Designing a binder for a bacterial CarboxypepD_reg-like domain-containing protein

The target is a CarboxypepD_reg-like domain-containing protein from Bacteria, and the binder is a 64-residue minibinder.

Target sequence: MRFKITFFISFFFCIFSAFGQRTLSGKTIDQFLESAIGITIFDKDTTKIGQSDLNGYFQIELPKETDTLIFAGVGYEWATIAVPKECKNLELVLFMASTYDFMSPKKVDRLRKKEFEKLSELHTQAFQKGIFKTEKPCAIRKFEPDFPELDKIRRQHKLTKKEIKTKFKELKIGDIIKVPTQTWSAYTNGTDFGCLITGMVIGKNKKKRGYNLIIKVTDNLCEKDKAIYNGNPVKIGDSITHNMKYFKIITE

Starting binder sequence: SIREIRDYLRELIIDLFSKNVNDEEIIFKIHKLYRQLLKAEDKEEFQELVDKILDLLEELEKKI

Predicted starting complex, target first:
Amino acid sequence: MRFKITFFISFFFCIFSAFGQRTLSGKTIDQFLESAIGITIFDKDTTKIGQSDLNGYFQIELPKETDTLIFAGVGYEWATIAVPKECKNLELVLFMASTYDFMSPKKVDRLRKKEFEKLSELHTQAFQKGIFKTEKPCAIRKFEPDFPELDKIRRQHKLTKKEIKTKFKELKIGDIIKVPTQTWSAYTNGTDFGCLITGMVIGKNKKKRGYNLIIKVTDNLCEKDKAIYNGNPVKIGDSITHNMKYFKIITE
Amino acid sequence: SIREIRDYLRELIIDLFSKNVNDEEIIFKIHKLYRQLLKAEDKEEFQELVDKILDLLEELEKKI
């Protein structure tokens, strides 16, 4: 009886796997119609499911219920693709994002949108040159700005350059301040804030990197997660250097 | 230069990923950080992202 039950369970898994899987193949190129290299393919849960070859070709196996893929290339704009169930050959143009050289978030997203609007023309050119096999894209893509949430958060917490300079002059050694910081989870998700740390100003400097406060941490309100500053955990008694450009200071 | 550092990191990342490394979480984090590096608002943010990427590449290399 146990042997028969084990056999039925194994048989059920085999049938389910055969019904629940599909093959998706395709090609990735850049905006110059050259093969895109170094492309990793993730599902929406960030599980790696495939990779393009040196000629930009890929072939992956995925559950039929999978409807979203992330094409992440080193030096490319990411493409989050809603993949129709009937799509078997996915041909993508991935835009190289090689030069924003300290541009504002608004300018970056404006330039990214301008390049994205060329997508239909580039796909047609790739088809006409025989690089793509299909004239119409298998999936419809929408432009997604990179900085909508960060820009909102920065506006809420932003100090002008004048305000930073004024506040830097006003702060004294011994002043107690609160600074927003990231938890590890917030940092990896691309948010600016996770929690607050409290500290005493123990130093001030203006270097090529901007207006900086040296803060001895006196309290840490990141109770369930580590406060991360410059990739390092922060605890009570530590000293951190806070660049006033990134986050406003909360005085009480 | 900023471009030279970006290009060097890109080559290092691609080379390391080609060595059949299978830490999906670190690989995804490196991709995300490099995406942020391309859009760094200033030199300080750029340098912080470079340092974080180098730390993760070192961690990933230990798993080869």

Every structure and binding effect described here was computed, not measured, and would need to be confirmed by experiment.

1. Evaluated Phe17→His, near the end of the binder's first helix. This variant was predicted to bind far more weakly than the parent sequence, which stayed as it was. Phe17 had made only slight contact with the target's Val74, yet with His17 the model could no longer place this part of the binder reliably against the target. Histidine is smaller and more polar than phenylalanine, so it was probably a poorer partner for a greasy valine. So light a contact does not by itself explain so large a predicted loss.

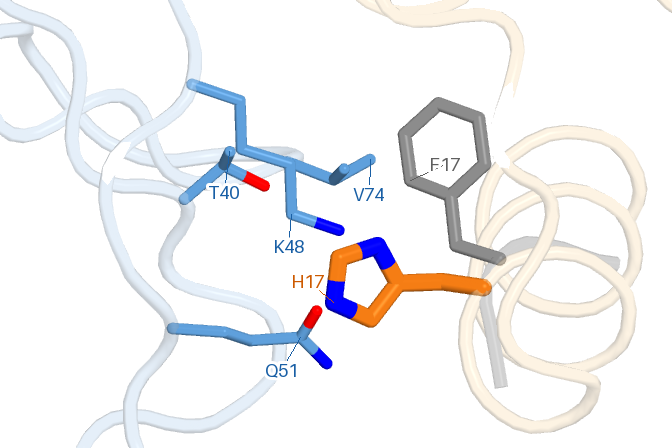
Phe17→His on the binder, with the old side chain in gray, the new one in orange, and the target's Thr40, Lys48, Gln51 and Val74 in blue. Throughout, dashed lines are the polar contacts of just the one model drawn; the text goes by what most predictions agree on, which may be fewer bonds.

2. Summary line: Glu41→Trp and predicted binding to the target. Direction: none. The parent sequence was kept. Glu41 sits in the loop between the binder's second and third helices, where it had touched the target's Pro105 and formed a salt bridge with its Arg154. Trp41 gave up both and settled against the target's Trp184 instead, while the binder's Arg6 gained contact with the target's Thr99. A plausible reading is that the new contact between aromatic side chains made up for the lost pairing of opposite charges.

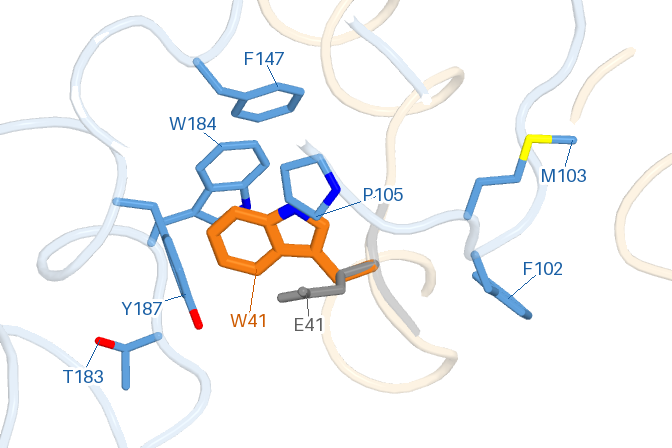
Glu41→Trp on the binder, with the target's Phe102, Met103, Pro105, Phe147, Thr183, Trp184 and Tyr187.

3. With Val21→Pro introduced, the predicted verdict for binding was improvement, and Pro21 was carried forward. Residue 21 lies in the loop between the binder's first two helices. Neither the old valine nor the new proline held a steady contact with the target. The one recorded change was nearby, where the binder's Phe17 came to rest against the target's Val74. Proline is more rigid than valine, so it may have helped hold the loop in a useful shape, but the contacts do not show this directly.

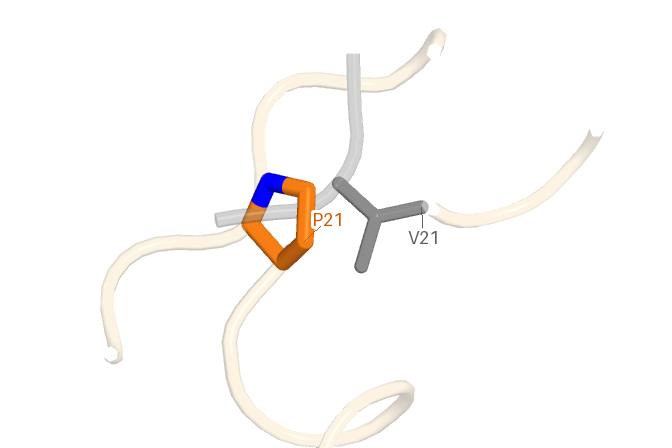
Val21→Pro in the binder's first loop, where no target residue is close enough to be drawn.

4. Edited by Glu24→Ser/Arg35→Lys, the binder was predicted to bind the target more strongly, and both swaps joined the parent sequence. The two residues lie on the binder's second helix. The side chain at 24 hydrogen-bonded to the backbone of the target's Lys48 before and after, and Ser24 also touched the target's Thr47. Lys35 kept what Arg35 had, namely contact with the target's Trp78 and a salt bridge to its Asp146. Elsewhere, the binder's Ile27 gained contact with the target's Phe42, and His31 with Trp78. Serine's small, polar side chain seems to suit the spot beside Lys48, though the two swaps were never separated.

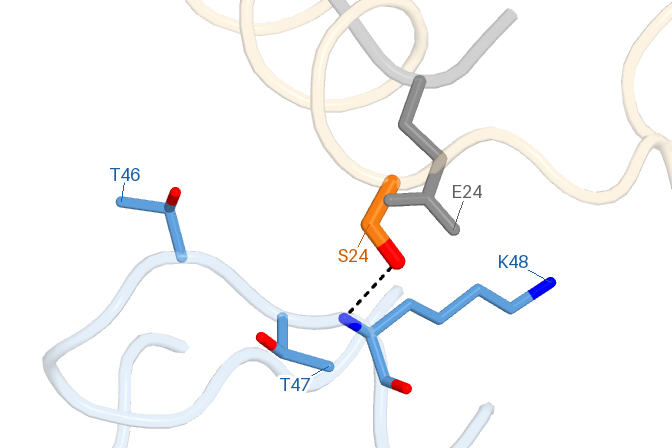
Glu24→Ser on the binder's second helix, with the target's Thr46, Thr47 and Lys48.

5. Evaluated Glu44→Lys, at the start of the binder's third helix. This variant was predicted to bind more weakly than the parent sequence, so Glu44 stayed. Glu44 had rested against the target's Asn230, whereas Lys44 found no steady partner. The salt bridge between the binder's Lys39 and the target's Glu77 also disappeared. The swap reversed the charge at this position, and the likeliest reading is that the binder lost one polar contact and one charge pair without gaining anything in return.

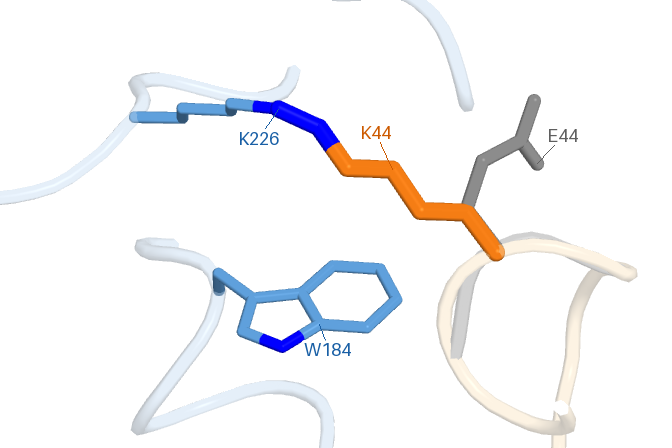
Glu44→Lys on the binder's third helix, with the target's Trp184 and Lys226.

6. Summary line: Ile27→Gln/Tyr34→Gln and predicted binding to the target. Direction: downward, and by a large margin. Neither swap was kept. Both positions are on the binder's second helix. Ile27 had lain against the target's Phe42, but Gln27 made only light contact with Thr40, Phe42 and Lys48. Gln34 still reached the target's Val74, as Tyr34 had. The binder's Arg10 lost its side-chain hydrogen bond to the backbone of Val74, and Leu38 lost its contact with Gly75, while the backbone of Pro21 gained a hydrogen bond to Lys48. Glutamine is polar and probably fits less well than isoleucine beside a phenylalanine, but the share owed to each swap is unknown.

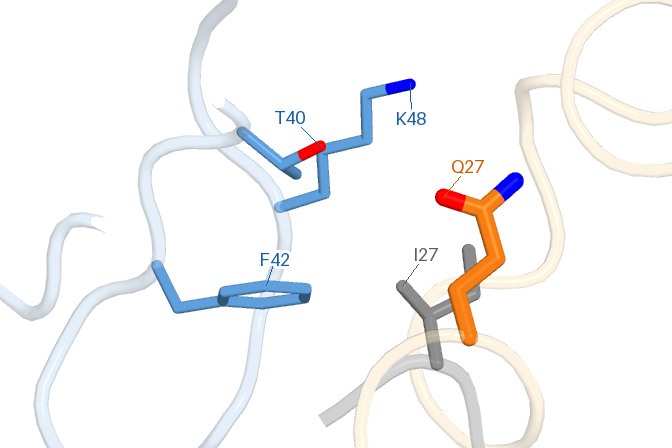
Ile27→Gln on the binder's second helix, with the target's Thr40, Phe42 and Lys48.

7. With Gln36→Met/Ala40→Val introduced, the predicted verdict for binding was improvement, and both swaps were carried forward. Gln36, on the second helix, had brushed the target's Tyr187, while Met36 made a firmer contact with Thr188. At 40, in the loop that follows, alanine's light touch on Phe102 and Met103 gave way to no steady contact. The whole binder also shifted. The backbones of Phe17 and Pro21 now hydrogen-bonded to the target's Gln51 and Lys48, and Asn20 met Gln51. In exchange, Ile2 left Phe102, and the salt bridges from Arg6 to Asp101 and from Lys35 to Asp146 were lost. The new contacts around the first loop may have outweighed these losses, but neither swap can be credited alone.

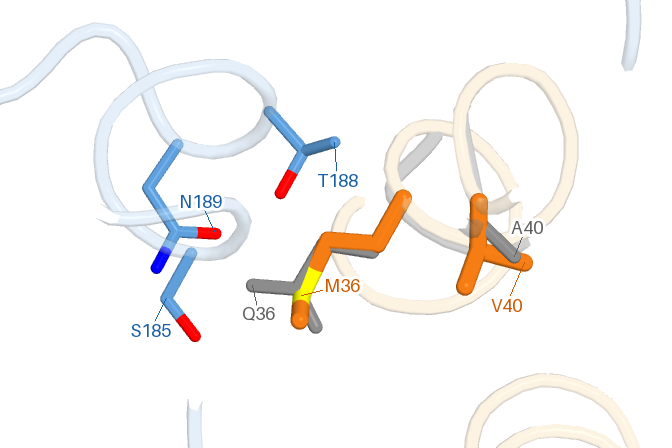
Gln36→Met and Ala40→Val on the binder, with the target's Ser185, Thr188 and Asn189.

8. Edited by Ser18→Leu/Glu45→Leu, the binder was predicted to bind the target about as strongly as before, and the parent sequence was kept. Ser18, at the end of the first helix, had lightly touched the target's Gln51, whereas Leu18 lay against Ile37 and Leu54. On the third helix, Glu45 had grazed the target's Trp184, and Leu45 pressed more firmly on Trp184 and also on Pro233. Both leucines therefore gained greasy contacts without any predicted benefit, and the contacts do not say what cancelled the gain.

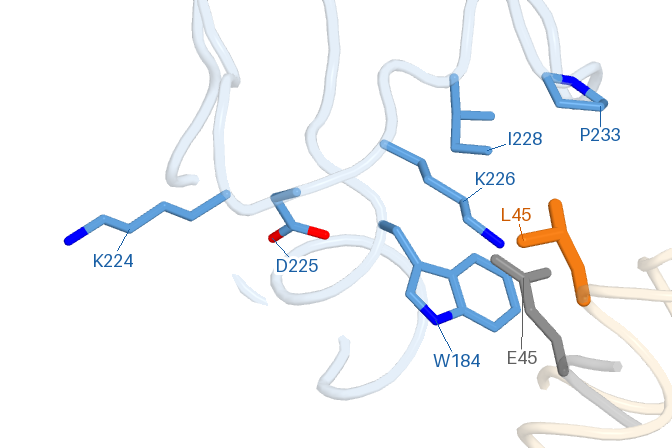
Glu45→Leu on the binder's third helix, with the target's Trp184, Lys224, Asp225, Lys226, Ile228 and Pro233.

9. Evaluated Arg6→Ile/Glu45→Gln. This variant was predicted to bind about as strongly as the parent sequence, which was retained. On the first helix, residue 6 touched the target's Thr99 only lightly, before and after. On the third, Gln45 moved from Trp184 to the target's Tyr187. The binder shifted as well. Ile2 regained Phe102, Ile14 met Val74, and Lys35 recovered its salt bridge to Asp146, but the Phe17 backbone lost its hydrogen bond to Gln51, and Asn20 lost its contacts with Lys48 and Gln51. These gains and losses may simply have balanced.

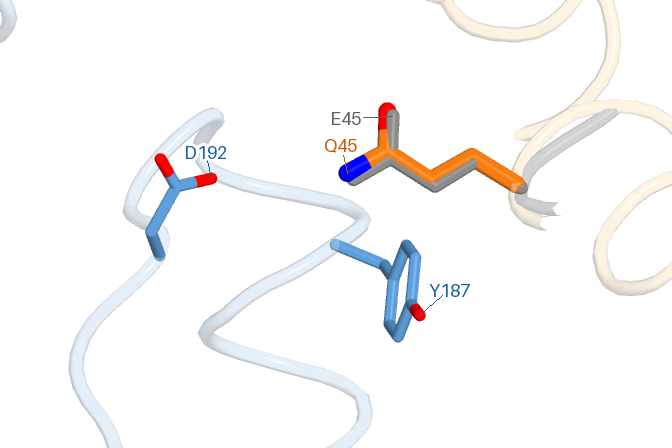
Glu45→Gln on the binder's third helix, with the target's Tyr187 and Asp192.

10. Summary line: Ile13→Val/Phe17→Val and predicted binding to the target. Direction: downward, and steeply. The parent sequence was kept. Both residues are on the binder's first helix. Val13 still touched the target's Val74, as Ile13 had. At 17, the backbone hydrogen bond moved from the target's Gln51 to its Lys48. Nearby, Asn20 lost Gln51, the Pro21 backbone lost its hydrogen bond to Lys48, and Ile27 lost Thr40. Valine is smaller than either residue it replaced, so this edge of the binder was perhaps filled less well, though the pair leaves open which swap mattered more.

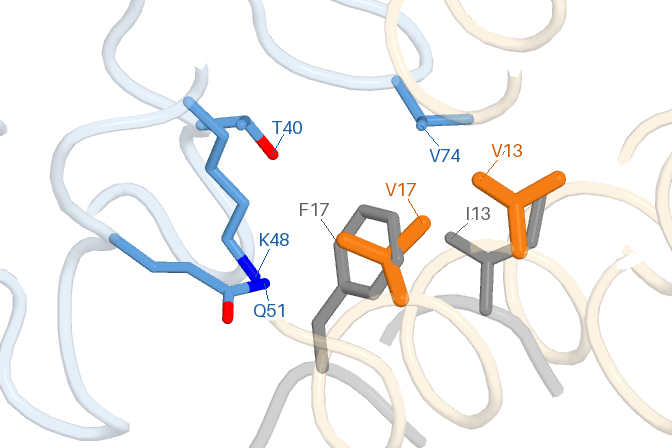
Ile13→Val and Phe17→Val on the binder's first helix, with the target's Thr40, Lys48, Gln51 and Val74.

11. With Tyr34→Arg/Lys35→Arg introduced, the predicted verdict for binding was severe impairment, and neither swap was adopted. Tyr34 had rested on the target's Val74 and Gly75, and its neighbor Lys35 on Trp78. With two arginines there, the model could not settle on a trustworthy placement for either side chain. Arg35 had been present in the starting binder, where it did reach Trp78, so suspicion falls more on residue 34, where a charged side chain replaced an aromatic one beside a valine. That remains an inference, since the swaps were made together.

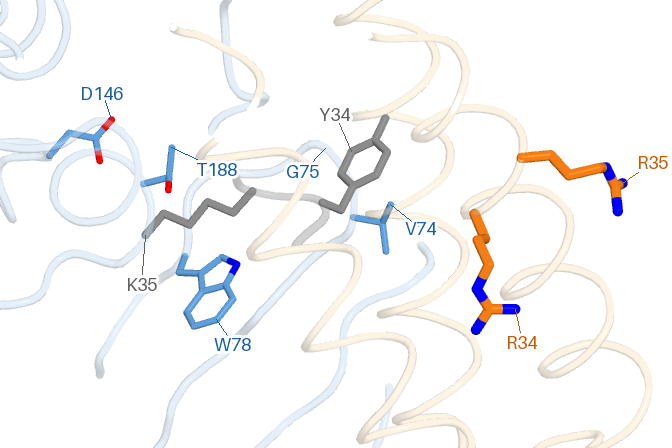
Tyr34→Arg and Lys35→Arg on the binder's second helix, with the target's Val74, Gly75, Trp78, Asp146 and Thr188.

12. Edited by Asn22→Thr/Lys32→Glu, the binder was predicted to bind the target more strongly, and both swaps joined the parent sequence. Residue 22, in the first loop, had no steady contact with the target as either asparagine or threonine. On the second helix, Lys32 had rested against the target's Asn189, while Glu32 only grazed Trp78. Contact at the swapped positions therefore shrank while predicted binding rose. The contacts do not explain this result, nor do they show which swap was responsible.

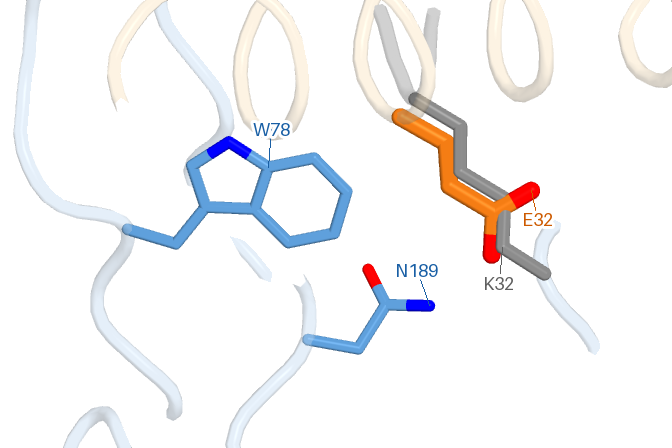
Lys32→Glu on the binder's second helix, with the target's Trp78 and Asn189.

13. Evaluated Ser24→Asp/Glu41→Arg. This variant was predicted to bind far more weakly than the parent sequence, and both swaps were dropped. Asp24 kept the side-chain hydrogen bond to the backbone of the target's Lys48 but lost contact with Thr47. In the second loop, Glu41 had sat close to the target's Asp101, which carries the same charge. Arg41 removed that clash and hydrogen-bonded to the backbones of Tyr100 and Met103. Against this, the backbone hydrogen bonds of Phe17 and Pro21 were lost, as was Asn20's contact with Gln51. Those losses around the first loop probably outweighed the gains at 41.

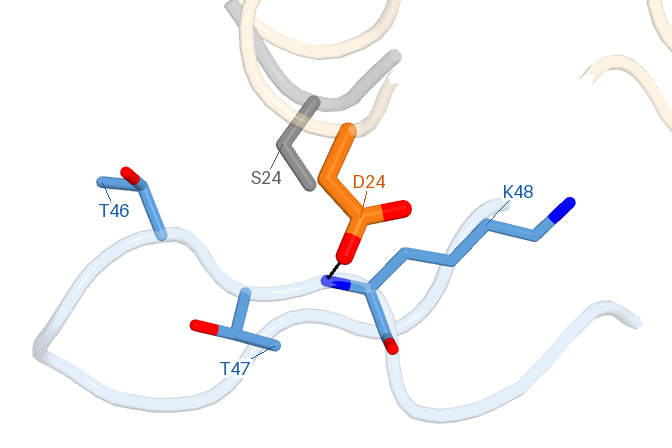
Ser24→Asp on the binder's second helix, with the target's Thr46, Thr47 and Lys48.

14. Summary line: Asn20→Gly/Glu41→Lys and predicted binding to the target. Direction: downward. The parent sequence was retained. Asn20, in the first loop, had hydrogen-bonded to the target's Lys48 and touched Gln51, whereas Gly20 had no steady contact. Lys41 left the neighborhood of Asp101 and only lightly met Phe102 and Trp184. The binder shifted, and Ile27 lost Thr40. Glycine has no side chain with which to replace asparagine's polar contacts, which is a likely part of the loss, though Lys41 may have contributed.

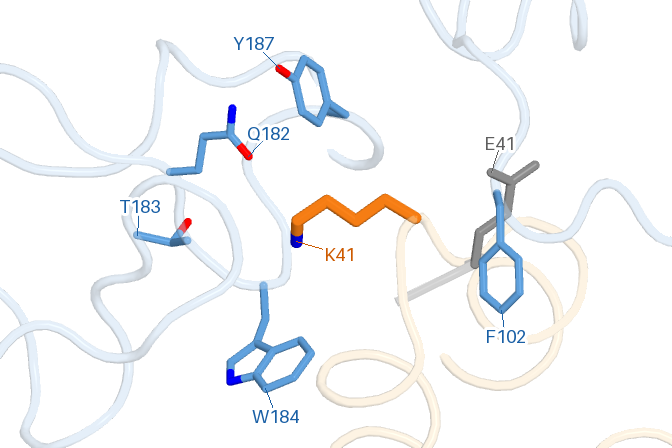
Glu41→Lys in the binder's second loop, with the target's Phe102, Gln182, Thr183, Trp184 and Tyr187.

15. With Arg6→Met/Ile27→Glu introduced, the predicted verdict for binding was severe impairment, and the parent sequence stood. Met6 brushed the target's Thr99 just as Arg6 had. Ile27 had lain against Thr40 and Phe42, while Glu27 hydrogen-bonded to Thr40 and formed a salt bridge with Lys48. The binder shifted, gaining contact between Ile2 and Phe102 and salt bridges from Lys35 to Asp146 and from Lys39 to Glu77. It lost Ile14's contact with Ile37, the Phe17 backbone hydrogen bond and Asn20's contact with Gln51. A charged residue probably suits the surroundings of Phe42 poorly, even with a lysine nearby to pair with.

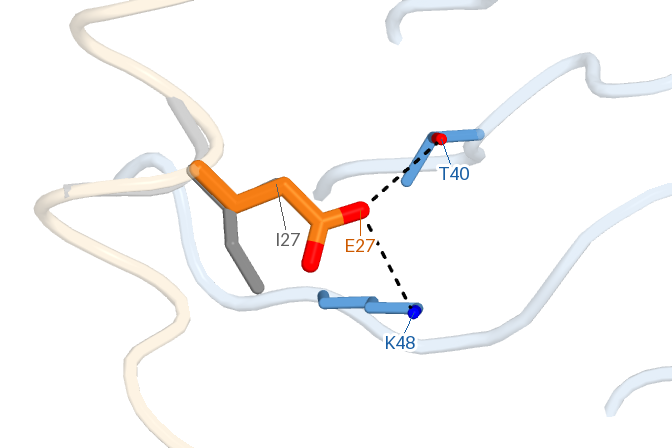
Ile27→Glu on the binder's second helix, with the target's Thr40 and Lys48.

16. Edited by Ser24→Gly/Glu41→Gly, the binder was predicted to bind the target far less strongly, and neither swap was kept. Gly24 lost the side-chain hydrogen bond to the backbone of Lys48 and only lightly touched Phe42, Thr46 and Lys48. Gly41 left Asp101 and grazed Phe102. After a shift in the pose, Arg6 gained Thr99 and a salt bridge to Asp101, and Phe17 gained Val74, but Asn20 lost Gln51 and Ile27 lost Phe42. Glycine has no side chain to stand in for serine's hydrogen bond, which probably accounts for some of the drop, though residue 41 changed too.

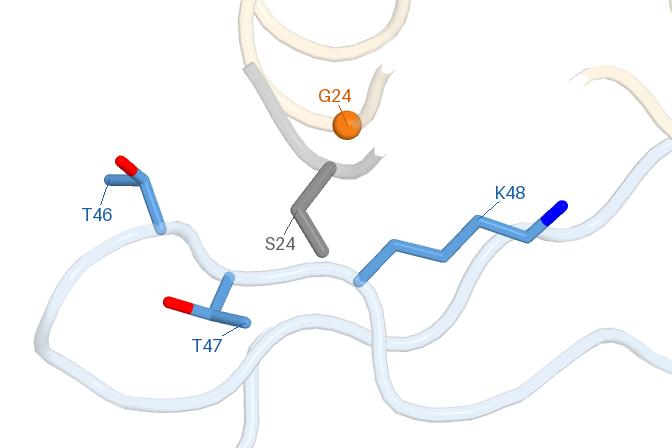
Ser24→Gly on the binder's second helix, with the target's Thr46, Thr47 and Lys48.

The best design overall was the parent sequence left standing after the last trial. It carries Val21→Pro, Glu24→Ser, Arg35→Lys, Gln36→Met, Ala40→Val, Asn22→Thr and Lys32→Glu, and it was predicted to bind far more strongly than the starting binder.

Final binder sequence: SIREIRDYLRELIIDLFSKNPTDSEIIFKIHELYKMLLKVEDKEEFQELVDKILDLLEELEKKI

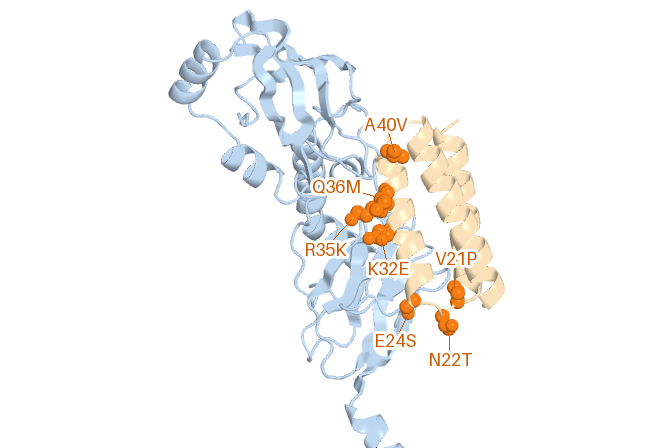
The whole final complex, with the target in pale blue, the binder in pale orange, and the side chains that differ from the starting binder shown as orange spheres.

What this target wants from a binder

The predictions favor a binder whose first two helices, and the loop joining them, cover the target's strand residues Thr40, Phe42 and Gln51 and its loop residues Lys48, Val74 and Trp78.

On the first helix, they favor keeping phenylalanine at 17. Histidine alone was predicted to be very costly there, and valine was too when paired with a swap at 13. In the loop, proline at 21 was favored on its own evidence, and asparagine at 20 supplies polar contacts to Lys48 and Gln51 that glycine cannot.

On the second helix, position 24 appears to want a small side chain that can hydrogen-bond, with serine favored over glycine or aspartate, although residue 41 changed in both of those comparisons. Position 27 appears to want a greasy side chain beside Phe42, since glutamine and glutamate both came with large predicted losses, each alongside another swap. Tyrosine at 34 looks worth keeping over glutamine or arginine, with the same caution. Lysine at 35 and methionine at 36 belong to favored pairs, so neither has been proven alone. Phe28 and His31 touch several target residues in the final model but were never varied, so their importance is only presumed.

The outer positions gave weaker guidance. Swaps at 6 and 45 made little predicted difference when tried together, and tryptophan at 41 was neutral in an early parent. Glu41 still sits near the like-charged Asp101, yet the swaps to arginine, lysine and glycine, always paired with another change, brought no predicted gain. Lysine at 44 is best avoided.

The broader lesson is that extra contacts did not guarantee better predicted binding. The predictions favor protecting the first loop and the greasy contact at 27 before adding anything at the edges.